Biochemist: The target is a bacterial four-helix bundle protein, and the binder is an antibody Fv.

Target sequence: MKDLKIRTQNFSFECWELCKLIPKSREFDAWVRQLIRSSSSVGANYRAACRAKSDKDFINKLKIVEEELDESMFWLEMFQKTEINEKNNLNVLLKEANELLAITVSSIMTVRKRLNQIS

Starting design: VH: QVQLVQSGAEVKKPGASVKVSCKASGYTFTSYPIHWVRQAPGQGLEWVGWILTNEGITFYAQKFRGRVTMTRDTSISTAYMELSRLRSDDTAVYYCARLLTRPFHGPFAYWGRGTLVTVSS VL: QAVLTQPPSVSGAPGQRVTISCTGSSSNLGAGYAVHWYQQLPGTAPKLLIYGNDERASGVPDRFSGSKSGTSASLAITGLQAEDEADYYCQSYDRSSLEWVFGGGTQLTVL

The predicted pose of the binder on its target:
Amino acid sequence: MKDLKIRTQNFSFECWELCKLIPKSREFDAWVRQLIRSSSSVGANYRAACRAKSDKDFINKLKIVEEELDESMFWLEMFQKTEINEKNNLNVLLKEANELLAITVSSIMTVRKRLNQIS
Amino acid sequence: QVQLVQSGAEVKKPGASVKVSCKASGYTFTSYPIHWVRQAPGQGLEWVGWILTNEGITFYAQKFRGRVTMTRDTSISTAYMELSRLRSDDTAVYYCARLLTRPFHGPFAYWGRGTLVTVSS
Amino acid sequence: QAVLTQPPSVSGAPGQRVTISCTGSSSNLGAGYAVHWYQQLPGTAPKLLIYGNDERASGVPDRFSGSKSGTSASLAITGLQAEDEADYYCQSYDRSSLEWVFGGGTQLTVL
Repeated sequence: MKDLKIRTQNFSFECWELCKLIPKSREFDAWVRQLIRSSSSVGANYRAACRAKSDKDFINKLKIVEEELDESMFWLEMFQKTEINEKNNLNVLLKEANELLAITVSSIMTVRKRLNQIS
Repeated sequence: QVQLVQSGAEVKKPGASVKVSCKASGYTFTSYPIHWVRQAPGQGLEWVGWILTNEGITFYAQKFRGRVTMTRDTSISTAYMELSRLRSDDTAVYYCARLLTRPFHGPFAYWGRGTLVTVSS
Repeated sequence: QAVLTQPPSVSGAPGQRVTISCTGSSSNLGAGYAVHWYQQLPGTAPKLLIYGNDERASGVPDRFSGSKSGTSASLAITGLQAEDEADYYCQSYDRSSLEWVFGGGTQLTVL
């Protein structure tokens, strides 16, 4: 929980740092705005999940984290298809996003299993 | 609740252009992409492209790049697909579709009824 | 050529079980992207049937089920009924092309 709160916040920040290195263009600026929005939402919504009021609320918050991680990965993959000189940074961020996504999905499944046993 | 209402059938000659509309209702239009999928008579489904409705960002299948343009008018919750330099093998039903949820890799849960475009001389 | 491979047709008698395969590659199903399944009745738009590999859409009977392993996926229909006669498509995402991709479709005939 604490480790993931830090990791999701760091992911959001590192995506923002990557975006400062993207060459300015009308096309890239549009993608940058999308990545900043989605990656910032990852950190913000995981933080909200840590304050969830119920298991159902927790699942709902983590579903948002899953959605925003999926979108963040899409924009990072779009940048990978270009010739920008940030390949190592993109690879590191994509790997972290994929690990966070796997953990998020696993956490949702665990809590759903608990809810099904109670109901 | 979620509805995608498409414009009516079109008959065009080779070399012309066609513009198909898709009016969305029952949800916040700018929150979800609109995808376009076509189906030639007796054939399978073929993805044409998508538009992110809030910013107007588009991506087109390689097959259609240079001939397709997707736009939207957020004031009337309507997406458009225009296909130029029509050929007879562009004869198909053209569908607009929306994903079930916000994830970009989710399923197409909502479909328009389709717009038949016939290209004949 | 469809990116995902499906058999062109399958058939079965009422009450039987049929399966429809969907084979992809390392850039789509093998990259961890889910498979989704659609039913299309003649003259109608596709209808979402199974999503996320194995989740049934609202209103879909439990005799429809899905699975995925590696680069392959399967739709199973048990207790086959006449109204199941339709075309079936699998669909996923391909990260190498950045495209949404469909199978070629499978025509199910109920004998």

Where do they meet?

Structural biologist: On a helical surface where hydrophobic F74, W75 and M78 lie among charged residues. Target residues have no prefix; H: and L: mark the binder's heavy and light chains, each numbered sequentially. All structures and binding changes here are computed, with no measurement to confirm them.

Biochemist: Round one is H:F59L/L:L98I. Both original residues touch M78, and L:L98 also reaches K81. Does affinity improve?

Structural biologist: No, predicted affinity is steady, so the start remains the running best. H:L59 only grazes the target, while L:I98 keeps its partners and adds F74, perhaps compensating.

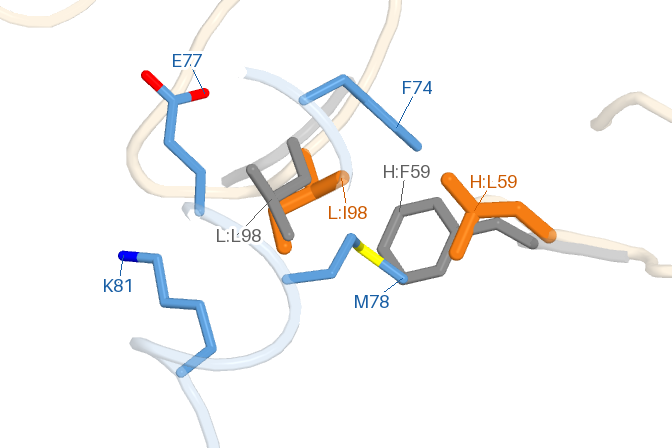
H:F59L/L:L98I near F74, M78 and K81, with old side chains gray, new ones orange and target residues blue. Only one of the repeated predictions is pictured each time, with dashes for its possible hydrogen bonds; only those that persist from model to model count as bonds in the text.

Biochemist: In CDR-H3, H:F104 contacts E71, F74 and W75 and makes a backbone hydrogen bond to D70. What change is expected from H:F104M?

Structural biologist: None to speak of in predicted affinity, so it is set aside. Methionine retains the D70 bond and F74 contact, suggesting the ring is dispensable.

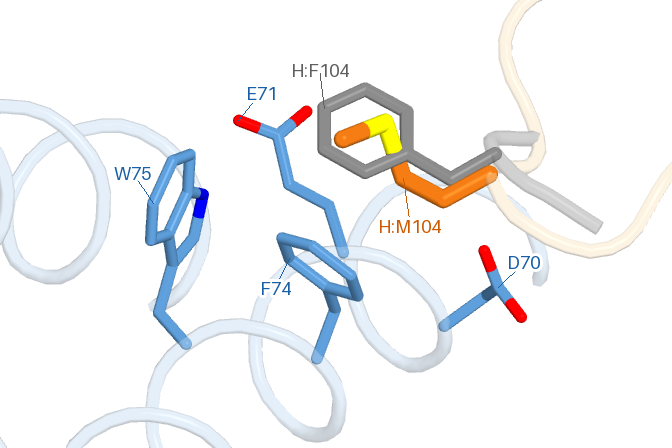
H:F104M with D70, E71, F74 and W75.

Biochemist: L:Y93 in CDR-L3 rests against F74. Is L:Y93L enhancing, neutral or detrimental?

Structural biologist: Neutral in the prediction, and not kept. Leucine makes no consistent contact, but L:W100 meets F74 and L:R95 pairs with E77, possibly offsetting that.

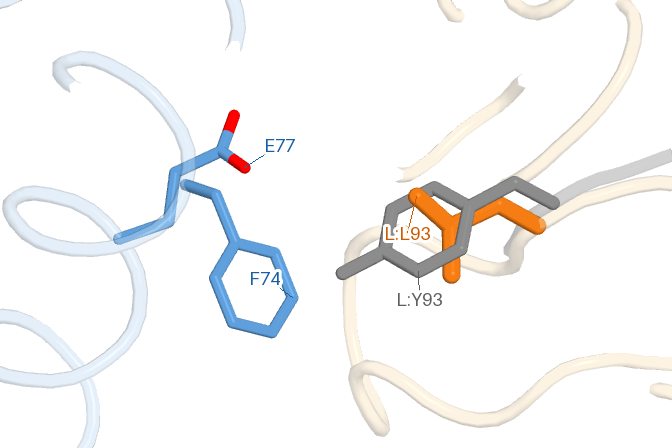
L:Y93L beside F74 and E77.

Biochemist: H:I57 in CDR-H2 touches A30, W31, Q34 and W75. H:R102 contacts E67 and forms a salt bridge with E71, near the like-charged R37. What's the likely effect of H:I57D/H:R102N?

Structural biologist: Likely a large loss in predicted binding, with no reliable pose. Burying a charge or removing the bridge could each hurt, but this round cannot separate them.

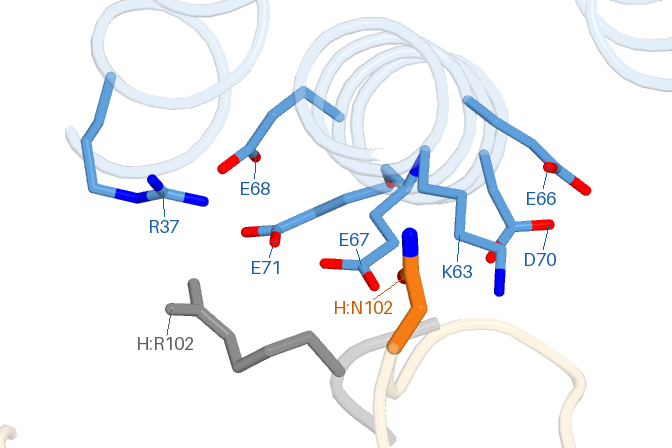
H:R102N laid onto the earlier design's pose, near R37, E67 and E71.

Biochemist: H:H105 lies against D70 and hydrogen-bonds to it. Does H:H105Y improve affinity?

Structural biologist: No, predicted affinity drops sharply. The binder's placement becomes uncertain; tyrosine may be too long to reproduce histidine's bond.

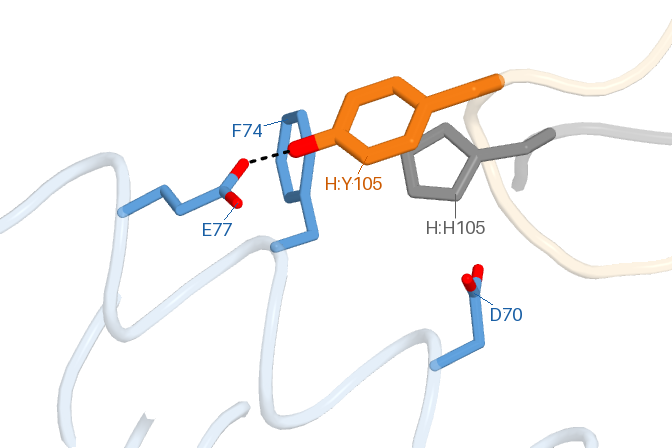
H:H105Y with D70, F74 and E77.

Biochemist: What change is expected from H:I57F, at the position touching A30, W31, Q34 and W75?

Structural biologist: A large decrease in modelled affinity. There are no trustworthy contacts to read, but a rigid ring may crowd this spot between helices.

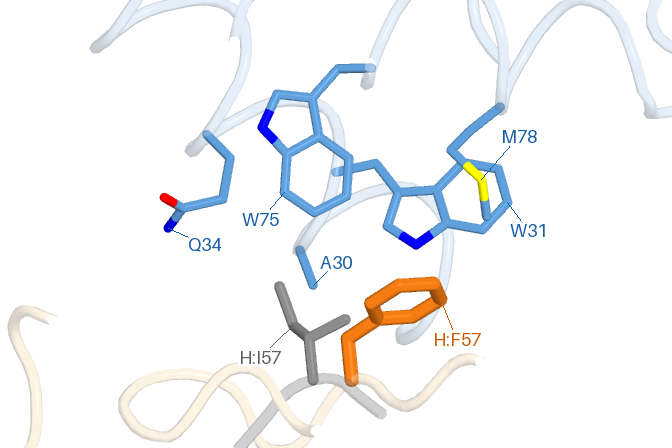
H:I57F among A30, W31, Q34 and W75.

Biochemist: H:E55 forms a salt bridge with R33. How would you classify H:E55Q?

Structural biologist: Strongly detrimental to predicted binding, and the pose is unresolved. Glutamine has similar size but no charge, which suggests the ion pair matters.

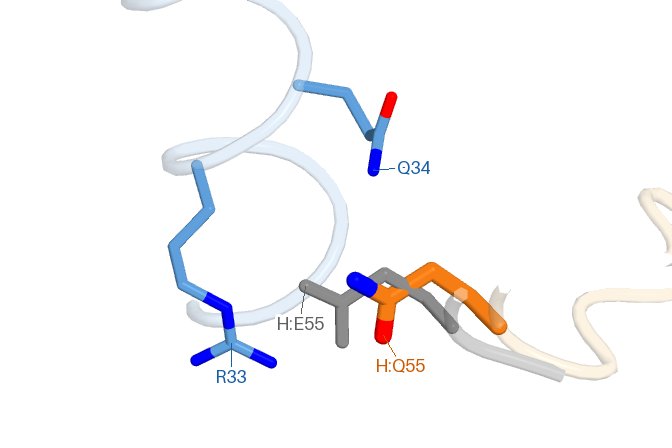
H:E55Q beside R33 and Q34.

Biochemist: H:I57D/H:P103D changes the isoleucine by W31 and W75, plus a proline touching E67. What's the likely effect?

Structural biologist: A large predicted loss, without a dependable pose, so the start still stands. Aspartate may suit neither the largely nonpolar patch nor the acidic E67, though neither replacement is isolated.

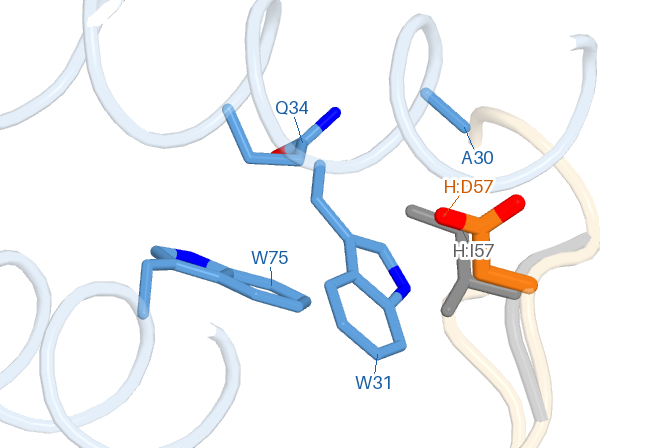
H:I57D laid onto the earlier design's pose, near A30, W31, Q34 and W75.

Biochemist: H:I57V/H:F104M changes that same isoleucine and the phenylalanine against E71, F74 and W75. Does affinity improve?

Structural biologist: Yes, predicted affinity improves, making this the running best. H:V57 touches E27 and A30, while H:M104, H:H105 and L:W100 meet F74. Methionine alone is neutral, so the smaller valine probably helps the fit, by itself or in combination.

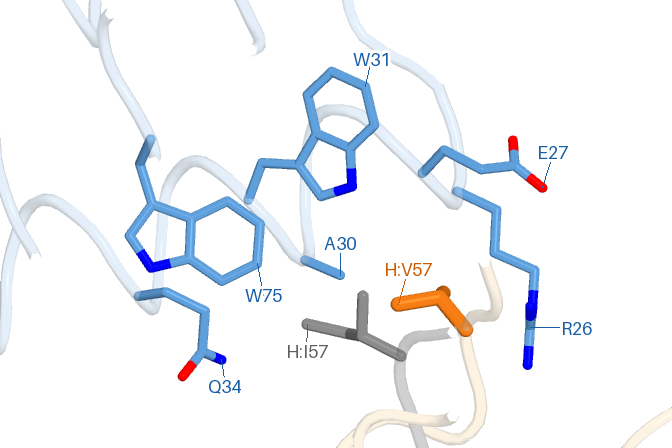
H:I57V with E27, A30, W31 and W75.

Biochemist: H:P103 now lies against E67 and D70. What change is expected from H:P103K?

Structural biologist: An increase in computed affinity, and it carries forward. Lysine keeps the D70 contact and forms a salt bridge with E66. Its positive charge plausibly complements this acidic stretch.

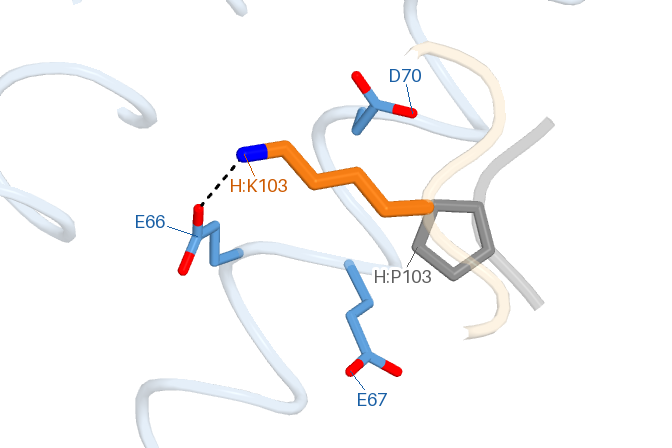
H:P103K beside E66, E67 and D70.

Biochemist: H:G56 just brushes R26. Is H:G56Y enhancing, neutral or detrimental?

Structural biologist: Detrimental in the prediction, so glycine stays. Tyrosine finds no stable partner, and both neighbours lose A30. The loop may need glycine's flexibility or small size.

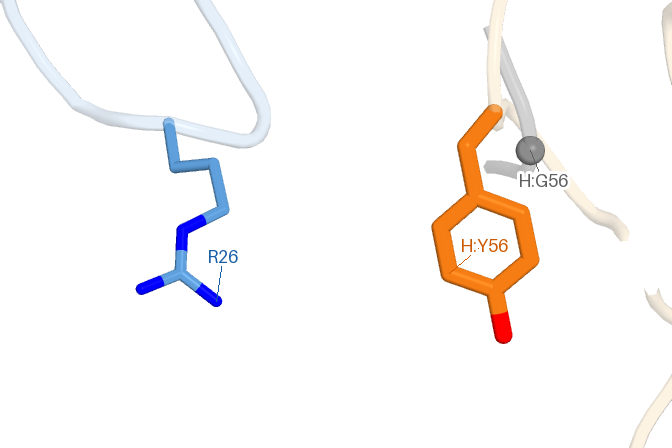
H:G56Y near R26.

Biochemist: H:M104 contacts E71 and F74, with a backbone bond to D70, while L:R95 scarcely reaches K81. What's the likely effect of H:M104W/L:R95D?

Structural biologist: A loss in predicted binding, so neither is kept. Tryptophan preserves those contacts and L:D95 gains a backbone bond to K81, but H:H105 loses D70. That disturbance may be the cost, and either replacement could cause it.

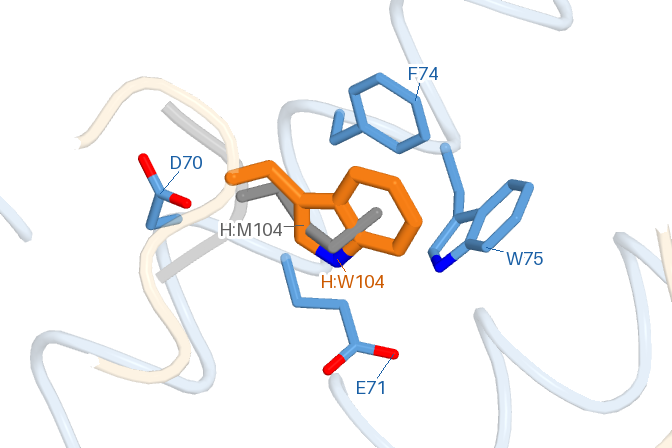
H:M104W with D70, E71, F74 and W75.

Biochemist: L:Y93 touches F74, and L:S96 makes a backbone hydrogen bond to K81. Does L:Y93F/L:S96E improve affinity?

Structural biologist: Yes, predicted affinity improves greatly, and both join the running best. L:F93 stays on F74, while L:E96 keeps the bond and adds a salt bridge with K81. That bridge is a plausible cause, although neither replacement appears alone.

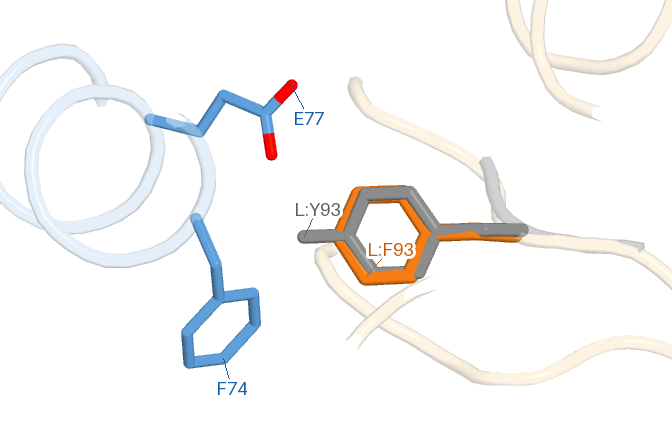
L:Y93F beside F74 and E77.

Biochemist: H:R102 pairs with E71 near R37. H:H105 now hydrogen-bonds to D70 and E77 and touches M73 and F74. What change is expected from H:R102F/H:H105I?

Structural biologist: A large decrease in predicted affinity, so the pair is dropped. H:F102 leans on R37, and H:I105 keeps only F74. New salt bridges from H:K103 to E67 and E68 apparently cannot make up for the lost polar bonds.

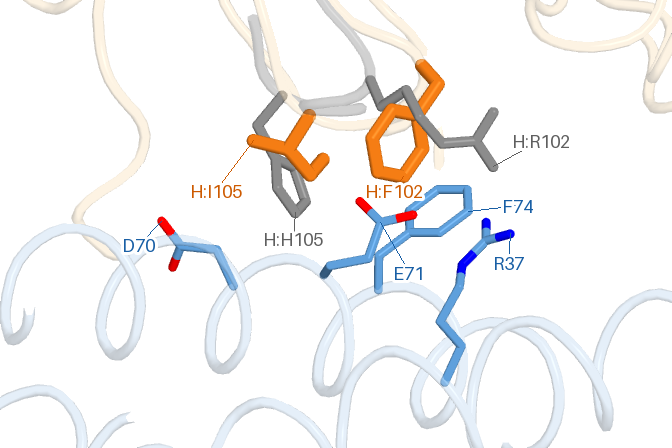
H:R102F/H:H105I near R37, D70, E71 and F74, with the old binder laid onto the new pose.

Biochemist: L:Y33 in CDR-L1 rests against E77 and hydrogen-bonds to it. How would you classify L:Y33R?

Structural biologist: Strongly detrimental to modelled binding. Arginine forms a salt bridge with E77, and H:T101 loses E67. These contacts don't explain so large a drop.

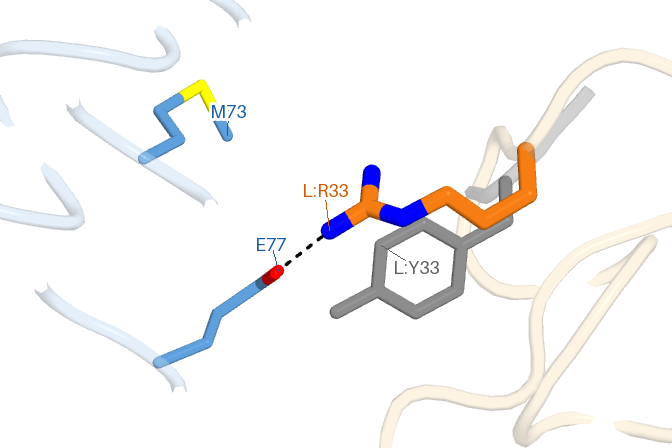
L:Y33R beside M73 and E77.

Biochemist: Which design is best overall?

Structural biologist: The one carrying H:I57V/H:P103K/H:F104M/L:Y93F/L:S96E. It is predicted to bind far better than the start, with a confidently modelled interface.

Final design: VH: QVQLVQSGAEVKKPGASVKVSCKASGYTFTSYPIHWVRQAPGQGLEWVGWILTNEGVTFYAQKFRGRVTMTRDTSISTAYMELSRLRSDDTAVYYCARLLTRKMHGPFAYWGRGTLVTVSS VL: QAVLTQPPSVSGAPGQRVTISCTGSSSNLGAGYAVHWYQQLPGTAPKLLIYGNDERASGVPDRFSGSKSGTSASLAITGLQAEDEADYYCQSFDRESLEWVFGGGTQLTVL

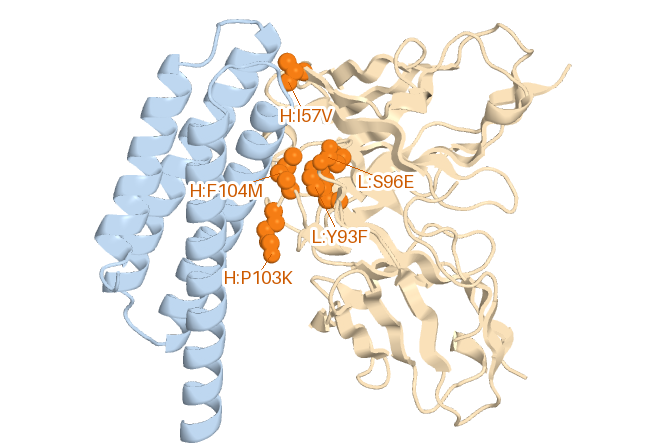
The whole final complex, with the target pale blue, the binder pale orange and side chains that differ from the start as orange spheres.

Biochemist: What does this target want from a binder?

Structural biologist: The predictions favor a hydrophobic centre bordered by matched charges. H:W50, H:F59, H:M104, L:F93, L:L98 and L:W100 cover the F74, W75 and M78 patch, where several nonpolar swaps are tolerated. Around it, they favor acidic H:E55 facing R33 and basic H:K103 facing E66. With less certainty, because the evidence comes from paired replacements, they also favor H:R102 facing E71 and L:E96 facing K81.

They support keeping a compact aliphatic residue like H:V57, the small H:G56, and the hydrogen-bonding rings of H:H105 and L:Y33. They disfavor neutralizing H:E55, putting aromatic bulk in place of H:G56 or H:V57, and enlarging H:H105 to tyrosine. An extra salt bridge is no guarantee either: opposite E77, they prefer L:Y33 to arginine.